# Reading a minibinder's interface with a cyclophilin-like protein

Our starting design is an 84-residue helical minibinder that sits against a bacterial cyclophilin TM1367-like domain-containing protein, mainly through its third helix.

Target: MGERIKITAGPIVLEAELGDTETAREVIKALPIESTAQTWGDEIYFTIPVQMGRDDTARDVVGMGEIGYWPPGRAFCIFFGPTPASEGNEIRAASAVNIIGRVLGDPTVLKQVKDGDIVRLEKKD

Starting binder: SKEEVLQEAKDYVKEHADSEDKDAVLKKALEMLSKSEFTLLKALRIITFFARKGFDLDKVEEHIEKNLGESEAFLEAVEIVKEQ

In silico complex, binder last:
């Protein structure tokens, strides 16, 4: 059973479900988190206080609304369409990300988020 | 805008990634990127992109030192990516 969280990114509020992997558990332990969003095509990502290496869930190509952890930047990543790394219509991370969850609802609302917008991650109670 | 600067550099690198003179491509791309400032996190993405396109990270570091001056974000990013 995964953990439900609330994501606030600039004007956008969404819920997400995090999985049951070690990386996801470390993210949950670190909640609440506040950070500053960066954009990378149809991805927002931001540094979090979690240091983990690549795990066996890691993928370069991900799904709509999936949430990844990117070890090089210690970043929580949310994907909602093609990125500068993508070819065609695939959704491709800058490099492999540990898959840790998925946004609930319509992730494409995140296209409104801009570089520098404040992001907050909180447990949903 | 930062987004336009990044997009132009990315497109240039993609178009010329197979050039026989990768050094010239890299120098030009870094010159384009020098028109804006980037955070460490964005610099990591840019350096990861260069590595994925087959650029030699030692050469990338050399050009950053020569052409981006004292850009601590890009120099730190190169060190982090090289350790991956």
């Amino acid at each position: 059973m995964g953990e439900r969280i609330k994501i606030t990114a600039g004007p956008i509020v969404l819920e997400a479900e995090l999985g049951d992997t070690e990386t996801a558990r470390e993210v949950i332990k670190a909640l609440p988190i506040e950070s500053t969003a960066q954009t990378w095509g149809d991805e927002i990502y931001f540094t979090i206080p979690v240091q983990m290496g690549r795990d066996d869930t890691a993928r370069d190509v991900v799904g709509m609304g999936e949430i990844g952890y990117w070890p090089p930047g210690r970043a929580f990543c949310i994907f909602f369409g093609p990125t500068p790394a993508s070819e065609g219509n695939e959704i491709r991370a800058a490099s492999a990300v540990n898959i840790i969850g998925r946004v609930l609802g319509d992730p494409t609302v995140l296209k409104q988020v801009k570089d520098g917008d404040i992001v907050r991650l909180e447990k949903k109670d | 805008s930062k987004e336009e600067v990044l997009q132009e550099a990315k497109d240039y690198v993609k178009e010329h990634a197979d050039s026989e003179d990768k050094d010239a491509v890299l120098k030009k791309a870094l010159e384009m990127l020098s028109k804006s400032e980037f955070t460490l996190l964005k610099a990591l993405r840019i350096i990861t992109f260069f590595a994925r396109k087959g650029f030699d990270l030692d050469k990338v570091e050399e050009h950053i030192e020569k052409n981006l001056g004292e850009s601590e974000a890009f120099l730190e990013a190169v060190e982090i990516v090289k350790e991956q």

On helix 3, the binder's Leu41 nestles among the target's Gln38, Tyr45, Phe46 and Gly73, while its Lys42 and Arg45 form salt bridges to the target's Asp115 and Glu43. From helix 1, the binder's Leu6 and Lys10 reach the target's Trp40 and Pro84, respectively.

All structures and outcomes here are computed, and none has been measured in an experiment. Each variant is compared with the parent, the best design up to that point.

## L41V

What happens when the binder's Leu41 shortens to valine?

Prediction: The variant ranks far lower, with no reliable binding mode. Valine branches close to the backbone and probably cannot span the pocket that leucine fills between the target's Gln38, Tyr45, Phe46 and Gly73.

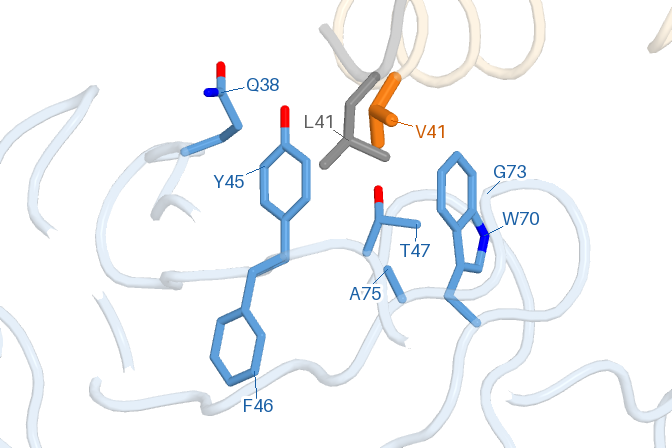
L41V beside the target's Gln38, Tyr45 and Phe46, with the old side chain gray, the new one orange and target residues blue. Throughout, dashed lines are the polar contacts of just the one model drawn; only those that persist from model to model count as bonds in the text.

## R45A+R52N

Can helix 3 give up two arginines?

Prediction: This variant ranks higher and becomes the parent. Ala45 keeps only the target's Trp40, surrendering contacts with Tyr45, Trp70 and Ala94 and the Glu43 salt bridge. Asn52 hydrogen-bonds to the target's Ala94 backbone instead of Ala85, and no longer puts a positive charge near its Arg92.

The binder's Leu41 backbone and Lys42 also gain hydrogen bonds to the target's Tyr45 and Thr39, respectively. Less crowding or less repulsion could be responsible, but neither swap is tested alone.

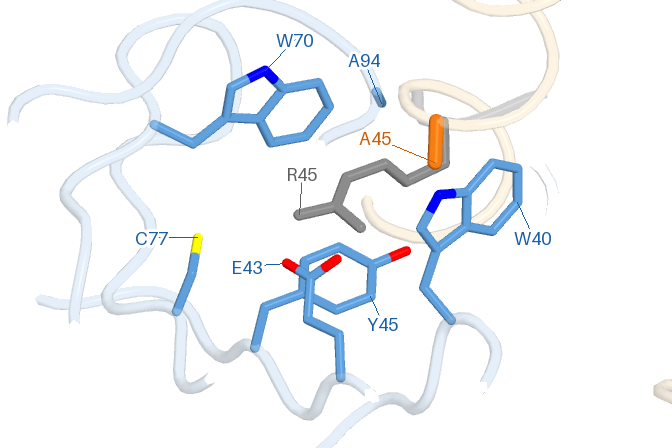
R45A near the target's Trp40, Glu43, Tyr45 and Trp70.

## K42L+L44F

How does helix 3 fare with leucine at 42 and phenylalanine at 44?

Prediction: It yields a far lower-ranking variant that the model cannot place with confidence. Leucine cannot reproduce lysine's hydrogen bonds to the target's Thr39 or its salt bridge to Asp115. Phenylalanine may also crowd the target's Trp70, where Leu44 rests. Either swap could be responsible.

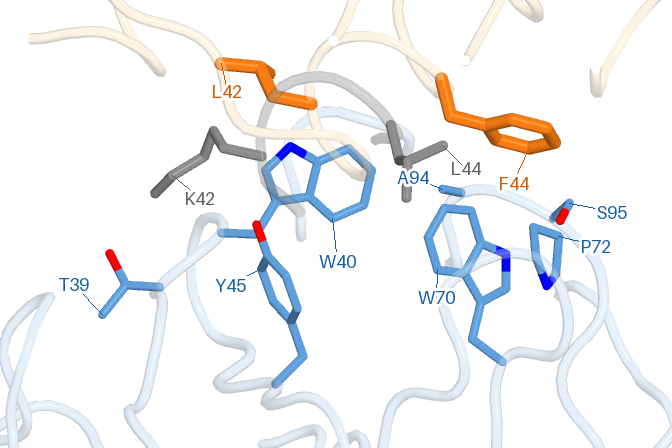
K42L+L44F with the target's Thr39, Trp40, Trp70 and Pro72.

## L44V

Would valine serve at binder position 44?

Prediction: The variant ranks lower. Val44 still meets the target's Trp70 and adds Pro72, but the binder's Leu41 and Lys42 lose their recently gained hydrogen bonds. The helix may seat differently, so an added contact need not mean a better fit.

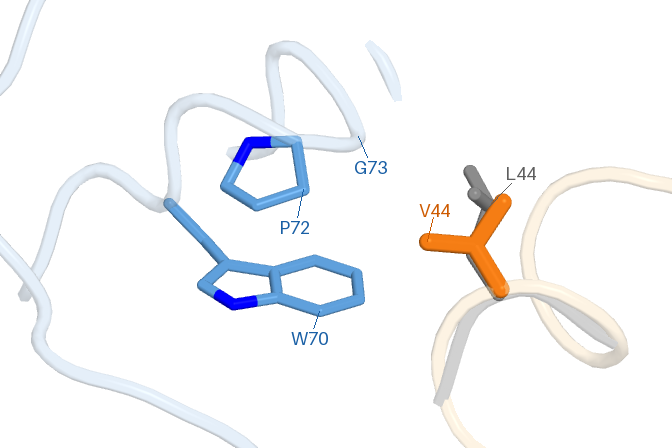
L44V beside the target's Trp70, Pro72 and Gly73.

## K42P

What does proline do in place of the binder's Lys42?

Prediction: It ranks lower than the parent. Pro42 touches the target's Gln38 but gives up the bonds to Thr39 and Asp115. Nearby, the binder's Thr39 loses hold of the target's Gln38, and the Leu41 backbone bond disappears. Both the missing charge and proline's rigid ring may contribute.

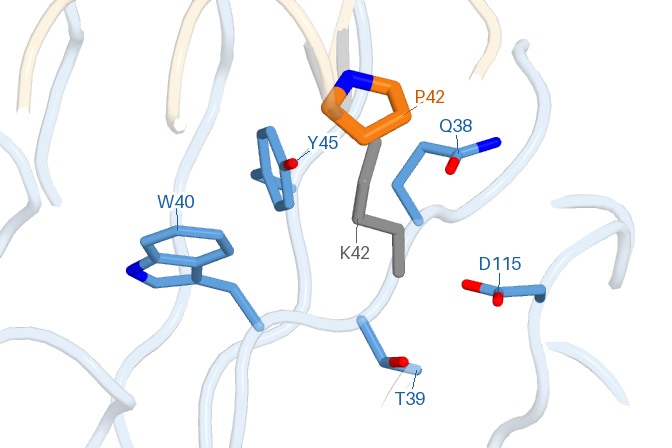
K42P near the target's Gln38, Thr39 and Asp115.

## L41V+I80L

Suppose valine at binder position 41 comes with leucine at 80, in helix 5?

Prediction: The pair ranks far lower, and its placement is uncertain. In the parent, Ile80 lies against the target's Pro72. Since L41V alone already unsettles the starting design, the shortened pocket residue is the likelier cause.

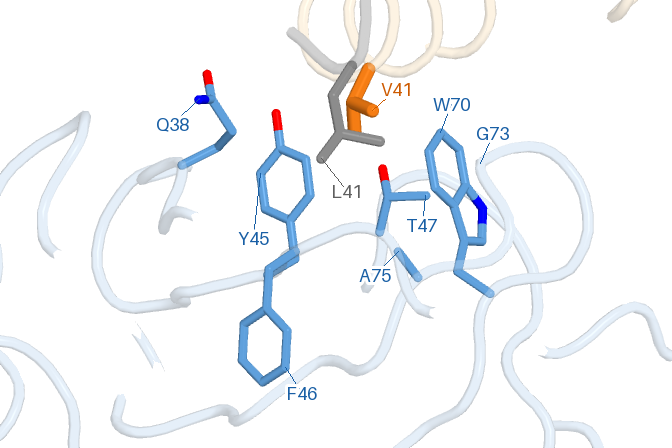
L41V, from the paired variant, with the target's Gln38, Tyr45, Phe46 and Gly73.

## L41Y

What about an aromatic ring at binder position 41?

Prediction: Tyrosine ranks far lower, leaving no dependable model of the complex. Its rigid ring and hydroxyl probably fit poorly in leucine's place beside the target's Tyr45 and Phe46.

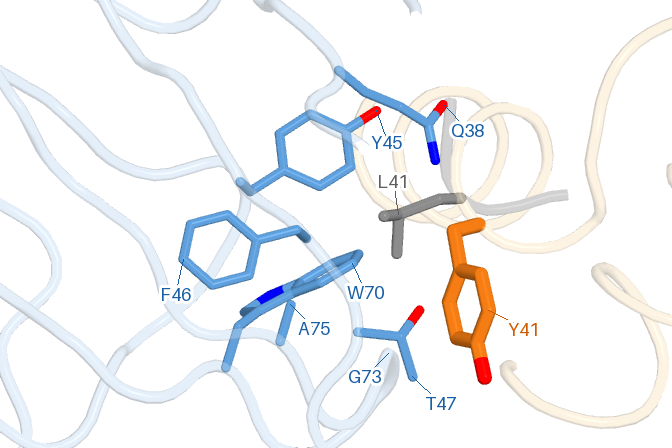
L41Y among the target's Gln38, Tyr45, Phe46 and Trp70.

## L41M+K42E

Can the binder take methionine at 41 and glutamate at 42?

Prediction: The result ranks far lower, without a trustworthy docking arrangement. Methionine is hydrophobic but lacks leucine's branched shape, and glutamate would face the target's Asp115 with a like charge. Their effects cannot be separated here.

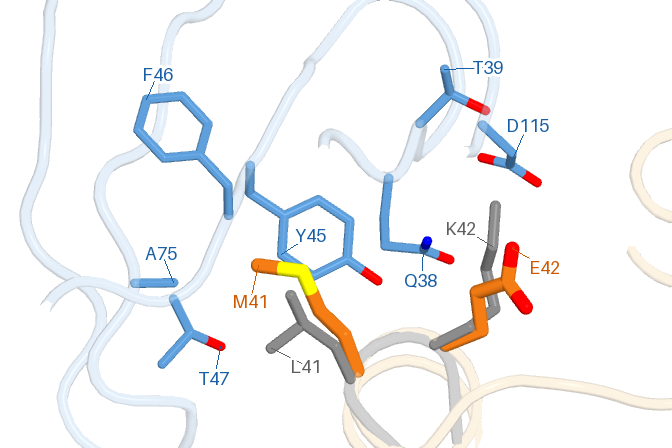
L41M+K42E laid onto the parent's pose, near the target's Gln38, Tyr45, Phe46 and Asp115.

## A45E

How does glutamate compare with the binder's Ala45?

Prediction: Glutamate ranks far lower, and no clear binding mode emerges. Alanine sits against the target's Trp40, at a position where arginine originally paired with its Glu43. A carboxylate here would plausibly be repelled by that acid and poorly solvated among the aromatic rings.

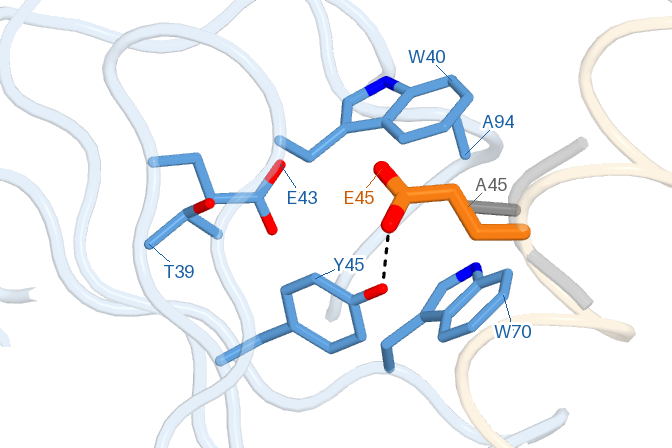
A45E with the target's Trp40, Glu43 and Tyr45.

## E3T+I46S

What follows from threonine at 3, in helix 1, and serine at 46, in helix 3?

Prediction: This variant ranks far lower and has no well-defined position on the target. The parent's Glu3 only grazes the target's Thr39, whereas Ile46 leans on its Trp40. Losing that hydrophobic cover seems the likelier problem, though neither swap is isolated.

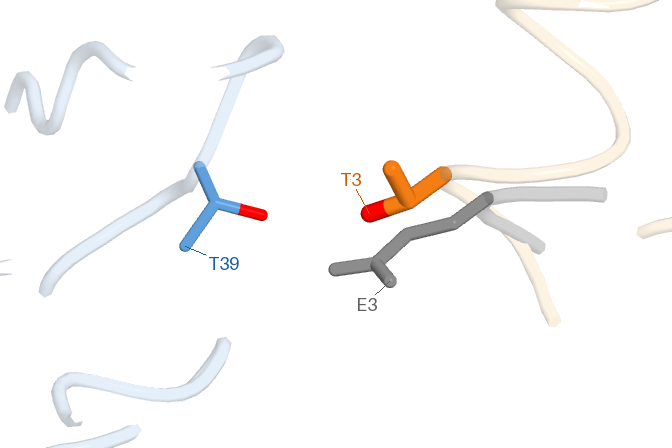
E3T beside the target's Thr39.

## L6I

Does it matter whether helix 1 carries leucine or isoleucine at position 6?

Prediction: Isoleucine ranks higher, giving a new parent. Both side chains rest against the target's Trp40, so the contacts do not explain the gain. A subtly better shape match is possible.

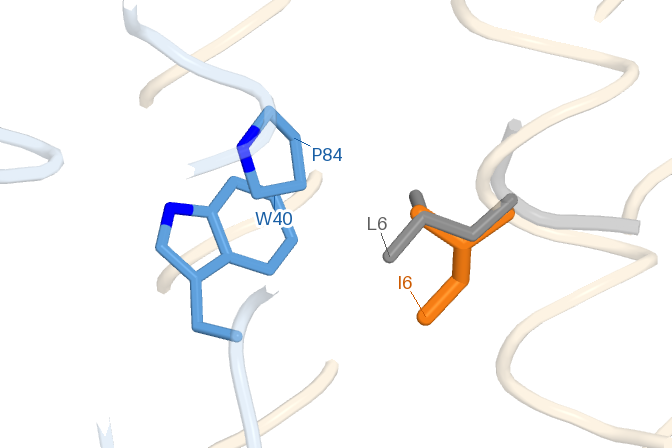
L6I near the target's Trp40 and Pro84.

## L41A

What if binder position 41 is trimmed to alanine?

Prediction: The design ranks far lower. Ala41 still touches the target's Gln38 and Tyr45 and keeps the backbone hydrogen bond, but no longer reaches Phe46 or Gly73. Alongside valine and tyrosine, this suggests that the pocket needs both filling and the appropriate shape.

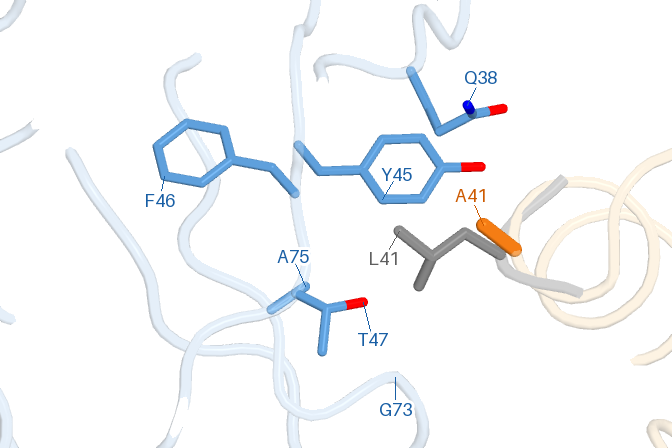
L41A with the target's Gln38, Tyr45, Phe46 and Gly73.

## K10A

And if Lys10, in the binder's helix 1, is cut back to alanine?

Prediction: The variant ranks far higher and takes over as parent. Ala10 preserves the contact with the target's Pro84, and the binder's Lys14 now hydrogen-bonds to the backbone of the target's Pro84 and Ser86. The binder's Thr48 gains contact with the target's Trp70, while its Ile80 leaves Pro72. Removing a long, charged side chain may let helix 1 settle closer to this target loop.

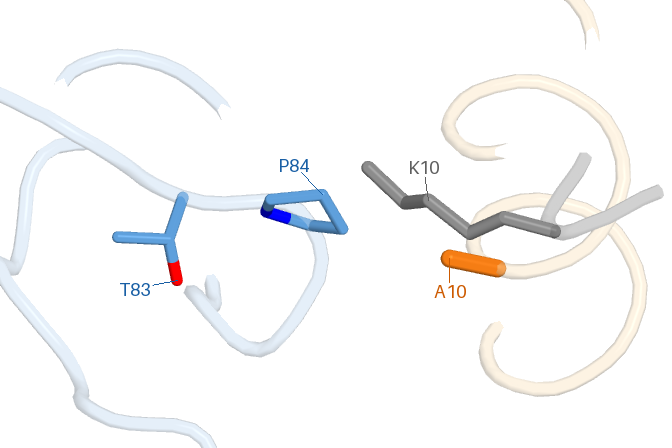
K10A beside the target's Thr83 and Pro84.

## T39N

Can asparagine stand in for Thr39, in the binder's loop before helix 3?

Prediction: The two rank about level, so the parent stays. Asparagine keeps the hydrogen bond to the target's Gln38 but loses threonine's snug contact with it, suggesting that the polar link matters more.

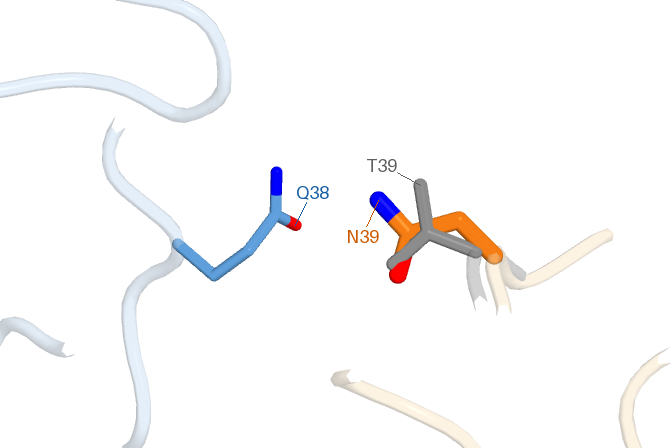
T39N next to the target's Gln38.

## E3N+I6V

How does helix 1 respond to asparagine at 3 and valine at 6?

Prediction: The ranking is essentially unchanged, and neither swap is kept. Asn3 hydrogen-bonds to the target's Thr39, as Glu3 does in this parent. Val6, like Ile6, touches the target's Trp40 and Pro84. Each replacement appears able to do the same job.

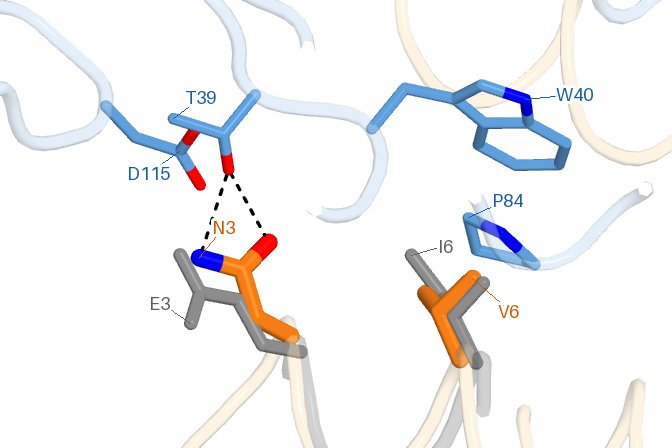
E3N+I6V with the target's Thr39, Trp40 and Pro84.

## I47V

What changes when Ile47, in the binder's helix 3, becomes valine?

Prediction: The variant ranks about the same and is not carried forward. Neither side chain makes lasting contact with the target, which probably explains the indifference.

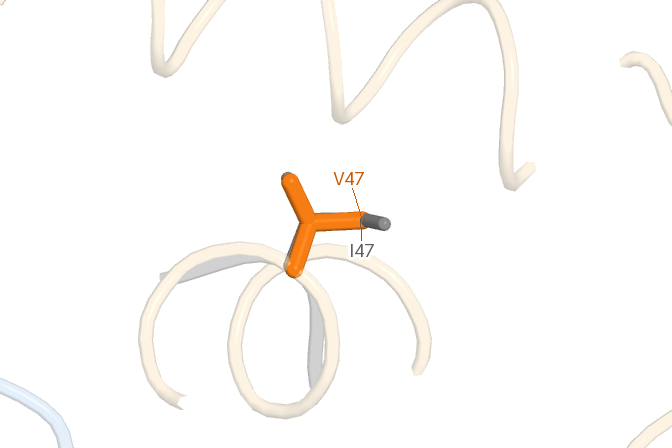
I47V, with no target residue near enough to draw.

## What this target wants

The best design carries L6I+K10A+R45A+R52N. It ranks far higher than the start, and its interface is predicted with confidence.

Final binder: SKEEVIQEAADYVKEHADSEDKDAVLKKALEMLSKSEFTLLKALAIITFFANKGFDLDKVEEHIEKNLGESEAFLEAVEIVKEQ

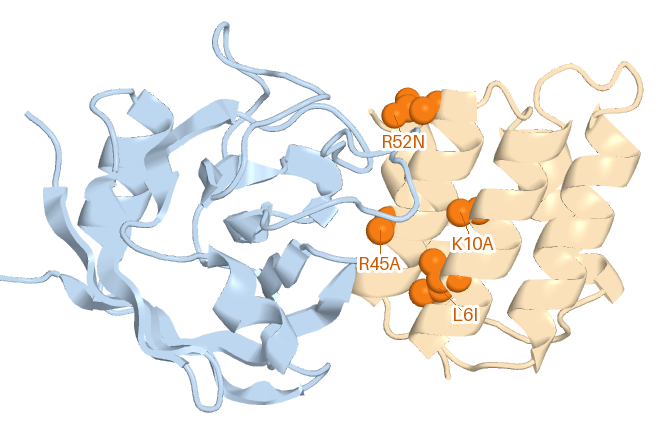
The whole final complex, with the target pale blue, the binder pale orange and side chains that differ from the start as orange spheres.

The predictions favor a helix 3 anchored by leucine at binder position 41, in the pocket lined by the target's Tyr45 and Phe46. Beside it, they favor lysine at 42 for the target's Thr39 and Asp115, and leucine at 44 for its Trp70. The binder's Ala45, Ile46 and Phe49 give the target's Trp40 a nonpolar partner, while its neutral Asn52 bonds to the target's Ala94 backbone. Phe49 is never varied, and the support for Ile46 and Asn52 comes from paired swaps.

On helix 1, the predictions favor a beta-branched hydrophobic residue at 6 and alanine at 10, with Lys14 reaching the target's Pro84–Ser86 loop. Binder positions 3 and 39 accept asparagine as an alternative hydrogen-bond partner, and 47 tolerates valine.

They disfavor shrinking Leu41 or making it aromatic, shortening Leu44, removing the positive charge at 42, and placing an acid at 45, near the target's Glu43.